User: A leucine near the end of a helix lies at the heart of a site on a glycosyltransferase family 2 protein from Citrobacter freundii. A nanobody is modelled against it.

The target, possibly a single domain: MVNTSGYLLSIIIPTYNNAELITATLASIHQSITDDVEVIIVNDGSTDLTEERINAFYREKDCHNVKYISQKNQGVAITRNVGLTHATGKYIGFVDSDDIVCADYFTILLPKLRG

The starting nanobody: QVQLQESGGGLVQAGGSLRLSCAASGNTISGYLVGWYRQAPGKEREFVAGIVYGSTYYADSVKGRFTISRDNAKNTVYLQMNSLKPEDTAVYYCAAFDYAEMYRYWGQGTQVTVSS

Predicted starting complex, target first:
Amino acid sequence: MVNTSGYLLSIIIPTYNNAELITATLASIHQSITDDVEVIIVNDGSTDLTEERINAFYREKDCHNVKYISQKNQGVAITRNVGLTHATGKYIGFVDSDDIVCADYFTILLPKLRG
Amino acid sequence: QVQLQESGGGLVQAGGSLRLSCAASGNTISGYLVGWYRQAPGKEREFVAGIVYGSTYYADSVKGRFTISRDNAKNTVYLQMNSLKPEDTAVYYCAAFDYAEMYRYWGQGTQVTVSS
Repeated sequence: MVNTSGYLLSIIIPTYNNAELITATLASIHQSITDDVEVIIVNDGSTDLTEERINAFYREKDCHNVKYISQKNQGVAITRNVGLTHATGKYIGFVDSDDIVCADYFTILLPKLRG
Repeated sequence: QVQLQESGGGLVQAGGSLRLSCAASGNTISGYLVGWYRQAPGKEREFVAGIVYGSTYYADSVKGRFTISRDNAKNTVYLQMNSLKPEDTAVYYCAAFDYAEMYRYWGQGTQVTVSS
């Protein structure tokens, strides 16, 4: 489904060689996410199984609010900026590819952003 | 608090050129990531071009045709659009991202219409 009204929040996940933890990070983010949040994953040229793990996570899921960008390795600063350029949300959040957010993360956060 | 105002949109024939301006007030945007985005009816807003300090970023669909630039003395960012195609028809928005506040300011948009 195409979101034509815009996103309230863009979550940017810069990632590099984090196949071990990326699935847990994505699971934690999607646990309380809603349709007014977009997720932007920027893979900075991983050489391990990071891309395969990301693809596997989304294979059986019907997620329309996720953008995946793969690039040659250019370092974390460029990777974050690439994510920012593709983000369309009013607010921006960065989540590292090895972070676990709490189960009610968006349930708590989104009302505060709405006012 | 930053306010952004786009200008320079209009109707142009395919193959033509337009230059969009994004003028900022309320604070300097010299340290911000500033981008141009566009939205056609029924579609999501999409990235076109961005600039932060000396680094520039372009969507594949516009590389070689569009050039983003910044004039810090005028607190203004420009988008030079050459070799325009009907597919470039959209409302073009300027956005400035404040790294310190993790917040993005949006302009109100300017219409670009490219006729065949």

How do they meet?

Reply: That leucine is the target's Leu84. The nanobody's CDRs and framework cover its helix, including Asn81 and Thr85, while CDR3 follows the adjoining loop to a strand bearing Tyr91, Ile92 and Phe94. Every structure and binding effect here is computed, not measured. Numbering is sequential along each chain rather than by an antibody scheme.

User: Each step changes the running best nanobody, initially the starting one. What does Tyr99→Asp do in CDR3?

Reply: Predicted affinity is about the same, so the starting design stays. Tyr99 hydrogen-bonds to target Asn81 and rests against Leu84, whereas aspartate holds no lasting contact. Those interactions appear dispensable here.

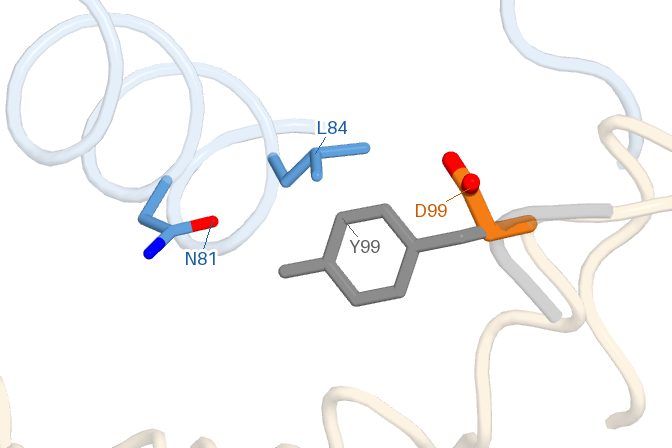
Tyr99→Asp beside target Asn81 and Leu84, with the old side chain gray, the new one orange and target residues blue. These views use one predicted model apiece and draw its polar contacts as dashes; some don't hold up in repeat predictions, and the text doesn't count them.

User: What about Leu33→Tyr/Tyr103→Trp, in CDR1 and CDR3?

Reply: The pair is predicted to impair binding and is dropped. Leu33 lies against target Asn81, Leu84 and Thr85, and Tyr103 against Lys90 and Tyr91. Larger aromatics might crowd either patch, but the variant has no reliable placement to confirm that.

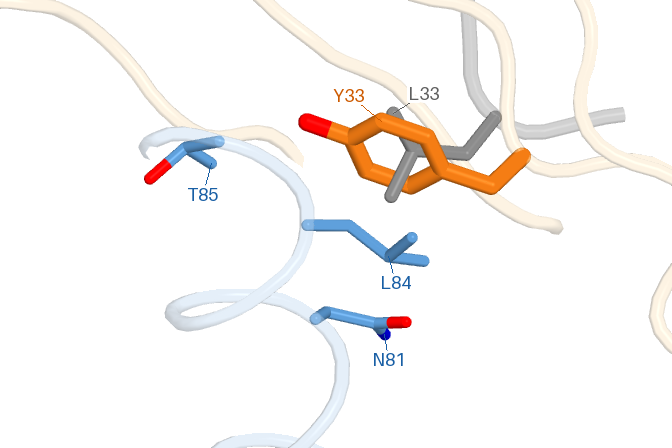
Leu33→Tyr with target Asn81, Leu84 and Thr85.

User: And Tyr57→Ser/Tyr103→Leu?

Reply: This underperforms the running best in silico. In CDR2, Tyr57 covers target Asn81, Val82 and Thr85, a span serine probably cannot match. Position 103 loses its ring too, and with the binding arrangement uncertain, neither change can be singled out.

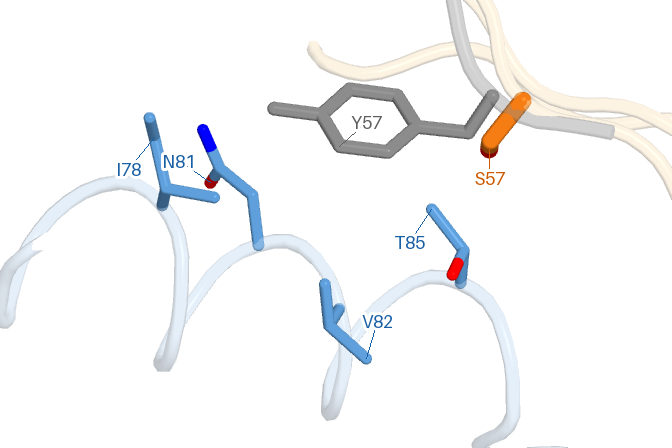
Tyr57→Ser with target Ile78, Asn81, Val82 and Thr85.

User: How does Met102→Ile/Arg104→Trp fare in CDR3?

Reply: Predicted affinity is lower. Met102 touches target Ile92 and Phe94, while Arg104 hydrogen-bonds to the backbone of Leu84 and Ala87. No dependable complex emerges. Isoleucine may lack methionine's reach, and tryptophan is unlikely to reproduce arginine's bonds.

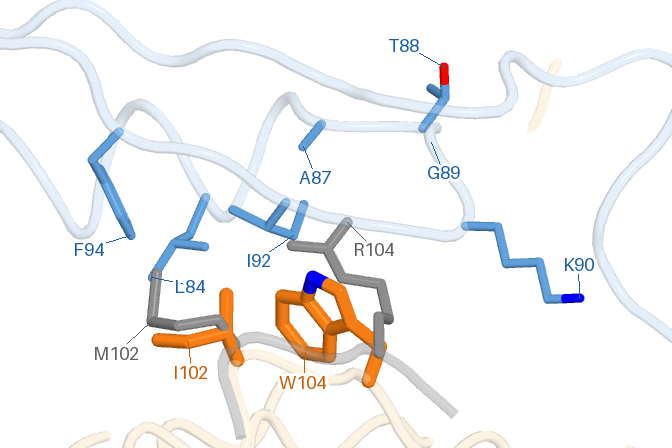
Met102→Ile/Arg104→Trp with target residues including Leu84, Ala87, Ile92 and Phe94.

User: Tyr99→Gly/Tyr103→Thr?

Reply: Together they are predicted to diminish binding sharply, leaving no trustworthy placement. The rings that meet target Asn81 and Leu84, and Lys90 and Tyr91, are both gone. Since aspartate is tolerated at 99, the likelier causes are glycine loosening CDR3 or threonine offering too little nonpolar surface.

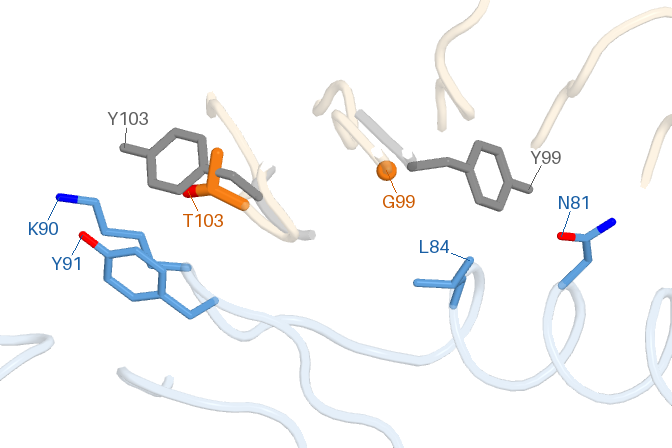
Tyr99→Gly/Tyr103→Thr with target Asn81, Leu84, Lys90 and Tyr91.

User: What happens with Tyr57→Arg and, in CDR3, Phe97→Leu?

Reply: Predicted affinity hardly moves, and the starting design remains the running best. Arg57 keeps only target Val82 from tyrosine's patch. Leu97 retains phenylalanine's contact with target Leu84 but not Ile92, and the nanobody's Leu33 loses target Asn81. Either these losses matter little or the changes offset each other.

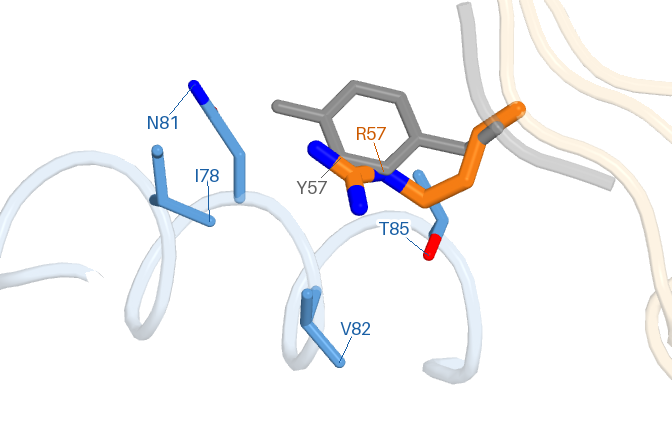
Tyr57→Arg with target Ile78, Asn81, Val82 and Thr85.

User: And Phe97→Leu/Tyr103→Phe?

Reply: This pair is predicted to improve binding and becomes the running best. Phe103 meets target Lys90 and Tyr91 as tyrosine does, suggesting the hydroxyl is unnecessary. Leu97 again keeps target Leu84 without Ile92, and Leu33 again loses target Asn81. The contacts neither explain the gain nor show which change supplies it.

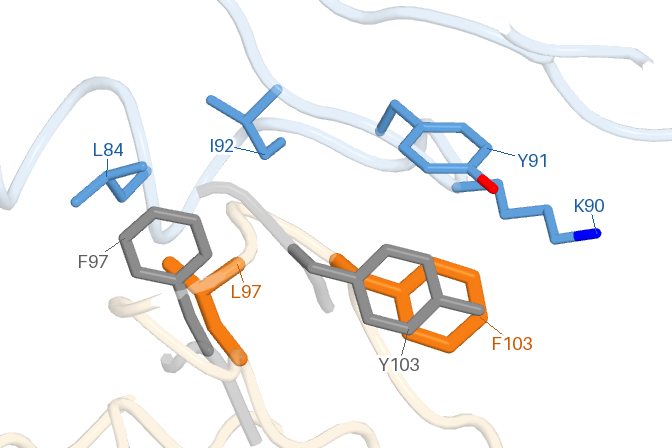
Phe97→Leu/Tyr103→Phe with target Leu84, Lys90, Tyr91 and Ile92.

User: What of Tyr53→Gly in CDR2 with Phe103→Ile?

Reply: It outperforms the running best in silico, and both changes carry forward. Position 53 has no persistent target contact before or after. Ile103 keeps target Tyr91 but releases Lys90. Nearby, Arg104 gains a hydrogen bond to the backbone of target Gly89 and stops leaning on Ala87, while Met102 loses target Phe94. CDR3 may settle more favorably, though the credit belongs to the pair.

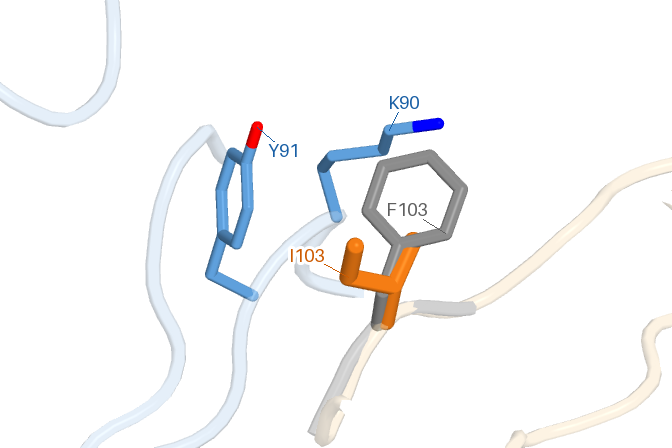
Phe103→Ile with target Lys90 and Tyr91.

User: How about Leu33→Phe/Tyr99→Asn?

Reply: Predicted affinity is far lower. Phe33 adds target Asn81 to leucine's Leu84 and Thr85, while Asn99 gives up tyrosine's hold on target Asn81 and Leu84. Contacts shift elsewhere too, with framework Glu44 losing target Asn3. Given the earlier tolerance of Asp99, the ring at 33 may be displacing the nanobody, but neither change is tested alone.

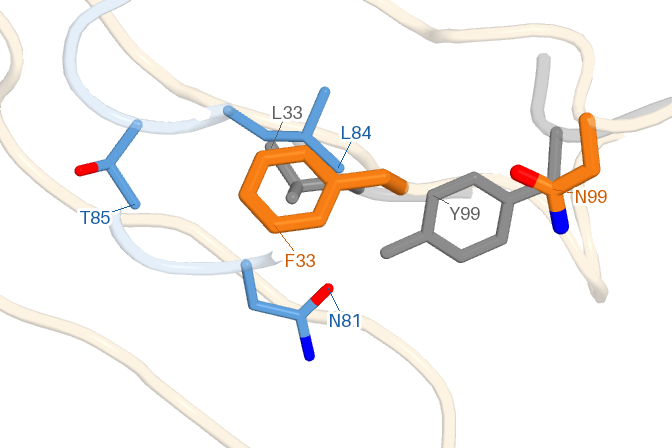
Leu33→Phe/Tyr99→Asn with target Asn81, Leu84 and Thr85.

User: Leu97→Ala/Ile103→Asp?

Reply: These are predicted to impair binding severely. Ala97 still reaches target Leu84, with less surface than leucine. Asp103 only grazes target Lys90 and Tyr91, and Arg104 loses its bond to target Gly89. Even beside a lysine, a carboxylate seems a poor substitute for nonpolar contact with Tyr91, though the alanine may share the cost.

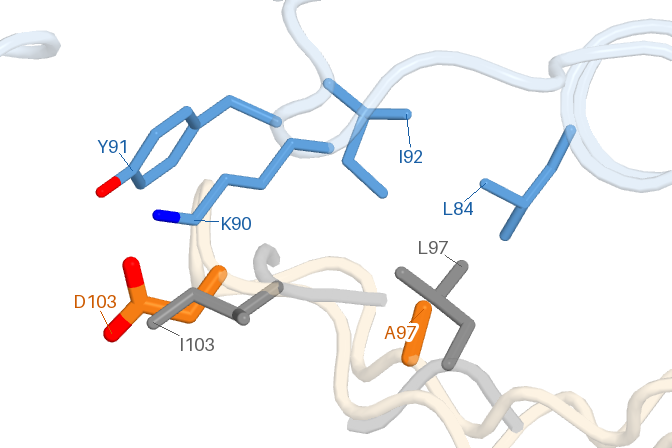
Leu97→Ala/Ile103→Asp with target Leu84, Lys90, Tyr91 and Ile92.

User: What does Tyr57→Asn/Arg104→Glu do?

Reply: It underperforms heavily in silico, and its position on the target is unresolved. In the running best, Tyr57 hydrogen-bonds to target Asn81 and covers Val82 and Thr85, while Arg104 bonds to the backbone of target Leu84, Ala87 and Gly89. Glutamate cannot donate hydrogen bonds to backbone carbonyls and would probably repel them. Asparagine's shorter reach may also contribute.

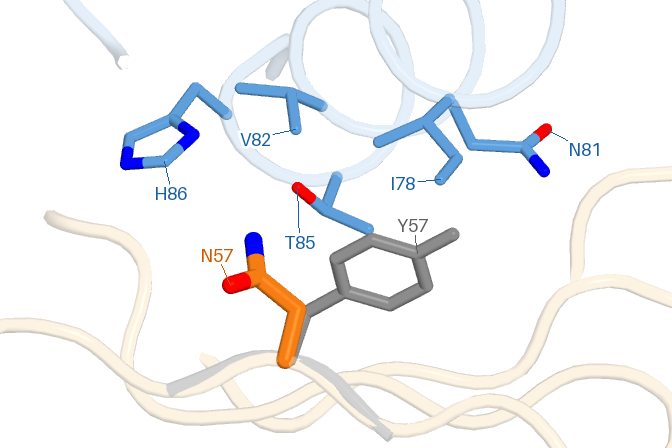
Tyr57→Asn, with the variant superimposed on the earlier design's pose, beside target Asn81, Val82, Thr85 and His86.

User: And Leu97→Met alone?

Reply: The change is predicted to diminish binding, so leucine stays. Both side chains touch target Leu84. Met102 regains target Phe94, but Arg104 loses its bond to target Gly89. Leucine's compact, branched shape may fit better than a flexible chain, although the contacts leave the cause open.

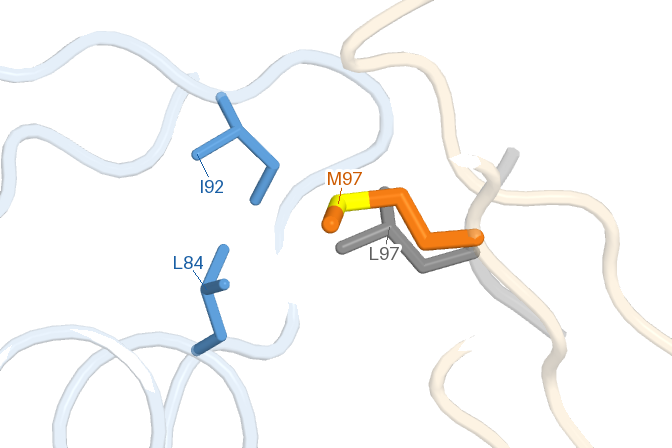
Leu97→Met with target Leu84 and Ile92.

User: Leu33→Lys/Leu97→Ala?

Reply: Predicted affinity is much lower, with no credible docked arrangement. Both leucines press on target Leu84, and Leu33 also on Thr85. Bringing in a charge while shrinking its neighbor plausibly spoils this hydrophobic cluster.

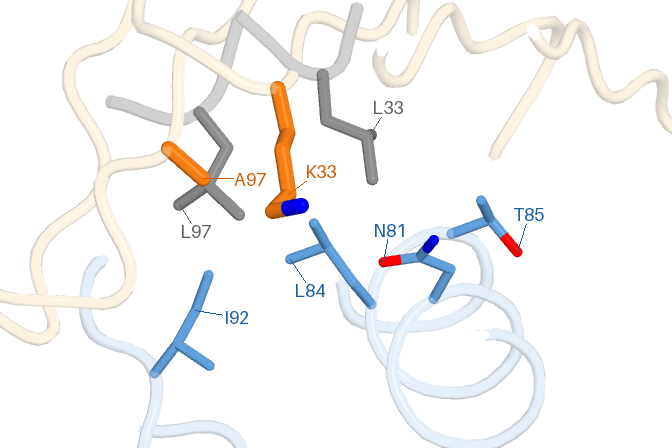
Leu33→Lys/Leu97→Ala with target Asn81, Leu84, Thr85 and Ile92.

User: What about Arg104→Lys?

Reply: Lysine is predicted to boost binding and joins the running best. It keeps arginine's hydrogen bonds to the backbone of target Leu84 and Ala87, plus the backbone pairing with Lys90. It gives up the Gly89 bond and now nestles against target Ala87 and Ile92. Met102 recovers target Phe94, while Tyr57 eases off target Asn81. A slimmer positive group probably suits the carbonyls at the helix end while leaving room for closer packing.

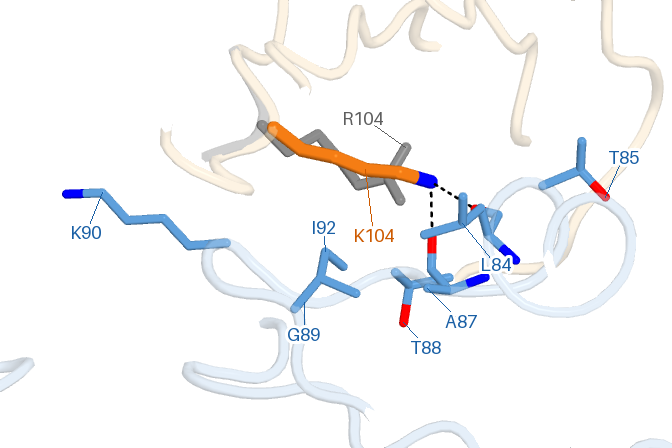
Arg104→Lys with target residues including Leu84, Ala87, Gly89, Lys90 and Ile92.

User: How does Gly50→Asn in CDR2 fare with Met102→Leu?

Reply: It underperforms by a wide margin in silico, and no convincing complex forms. Gly50 just brushes target Thr85, so a side chain there may lack room. Met102 pairs its backbone with target Ile92 and touches both Ile92 and Phe94, which branched leucine might disturb. Either could be responsible.

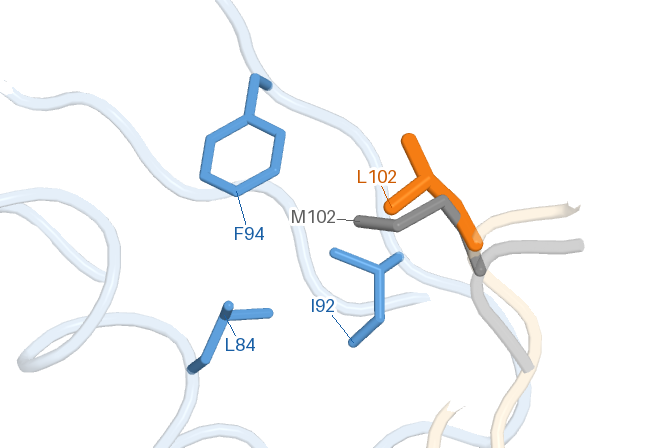
Met102→Leu with target Leu84, Ile92 and Phe94.

User: And Gly50→Tyr/Ile103→Leu?

Reply: This is predicted to impair binding greatly, again without a reliable placement. Leucine preserves the nonpolar character of Ile103, which rests on target Tyr91, so a bulky ring crowding target Thr85 from position 50 is the more obvious suspect. Yet leucine at 103 also appears in an earlier weaker pair and cannot be cleared.

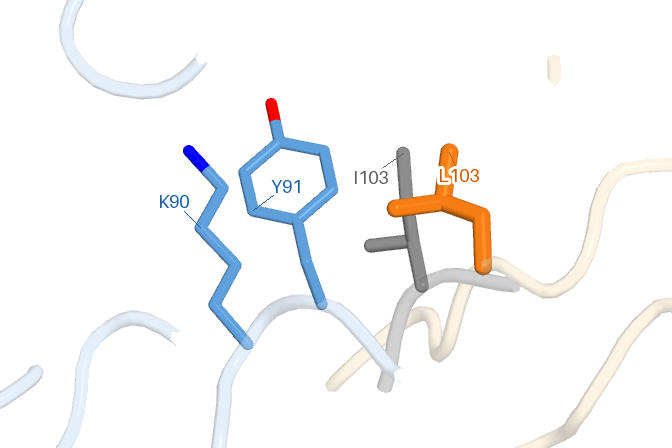
Ile103→Leu with target Lys90 and Tyr91.

User: Which design is best overall?

Reply: The one carrying Tyr53→Gly/Phe97→Leu/Tyr103→Ile/Arg104→Lys. Its predicted affinity is far higher than the starting nanobody's, and its interface is modelled with confidence.

Its sequence: QVQLQESGGGLVQAGGSLRLSCAASGNTISGYLVGWYRQAPGKEREFVAGIVGGSTYYADSVKGRFTISRDNAKNTVYLQMNSLKPEDTAVYYCAALDYAEMIKYWGQGTQVTVSS

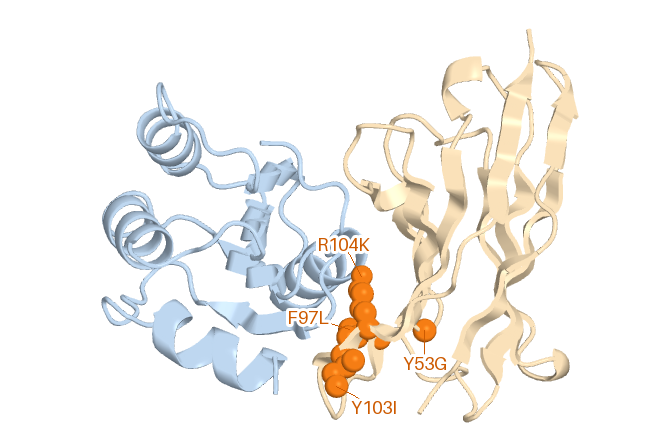
The whole final complex, with the target pale blue, the nanobody pale orange and side chains that differ from the start as orange spheres.

User: So what does this target want from a binder?

Reply: The predictions favor moderate-sized nonpolar side chains around target Leu84, supplied by Leu33 and Leu97. They favor a positive hydrogen-bond donor at 104, lysine over arginine, facing the backbone of target Leu84 and Ala87. Along the target's strand, they favor Met102 against Ile92 and Phe94, and a hydrophobic residue at 103, isoleucine in the best design, against Tyr91.

Tyr57 covers target Val82 and Thr85, though arginine is tolerated there in one pair, and Tyr99 appears replaceable by aspartate. Gly53 comes along without a contact of its own. The framework contributes through positions never varied: Tyr37 and Phe47 at target Thr85, Trp106 at target Thr88, and Gln39 and Glu44 at the target's N-terminal loop.

The predictions argue against methionine at 97 and, on the weaker evidence of paired changes, against rings or lysine at 33, side chains at 50, small polar residues at 57, alanine at 97, branching at 102, threonine, aspartate, leucine or tryptophan at 103, and glutamate or tryptophan at 104.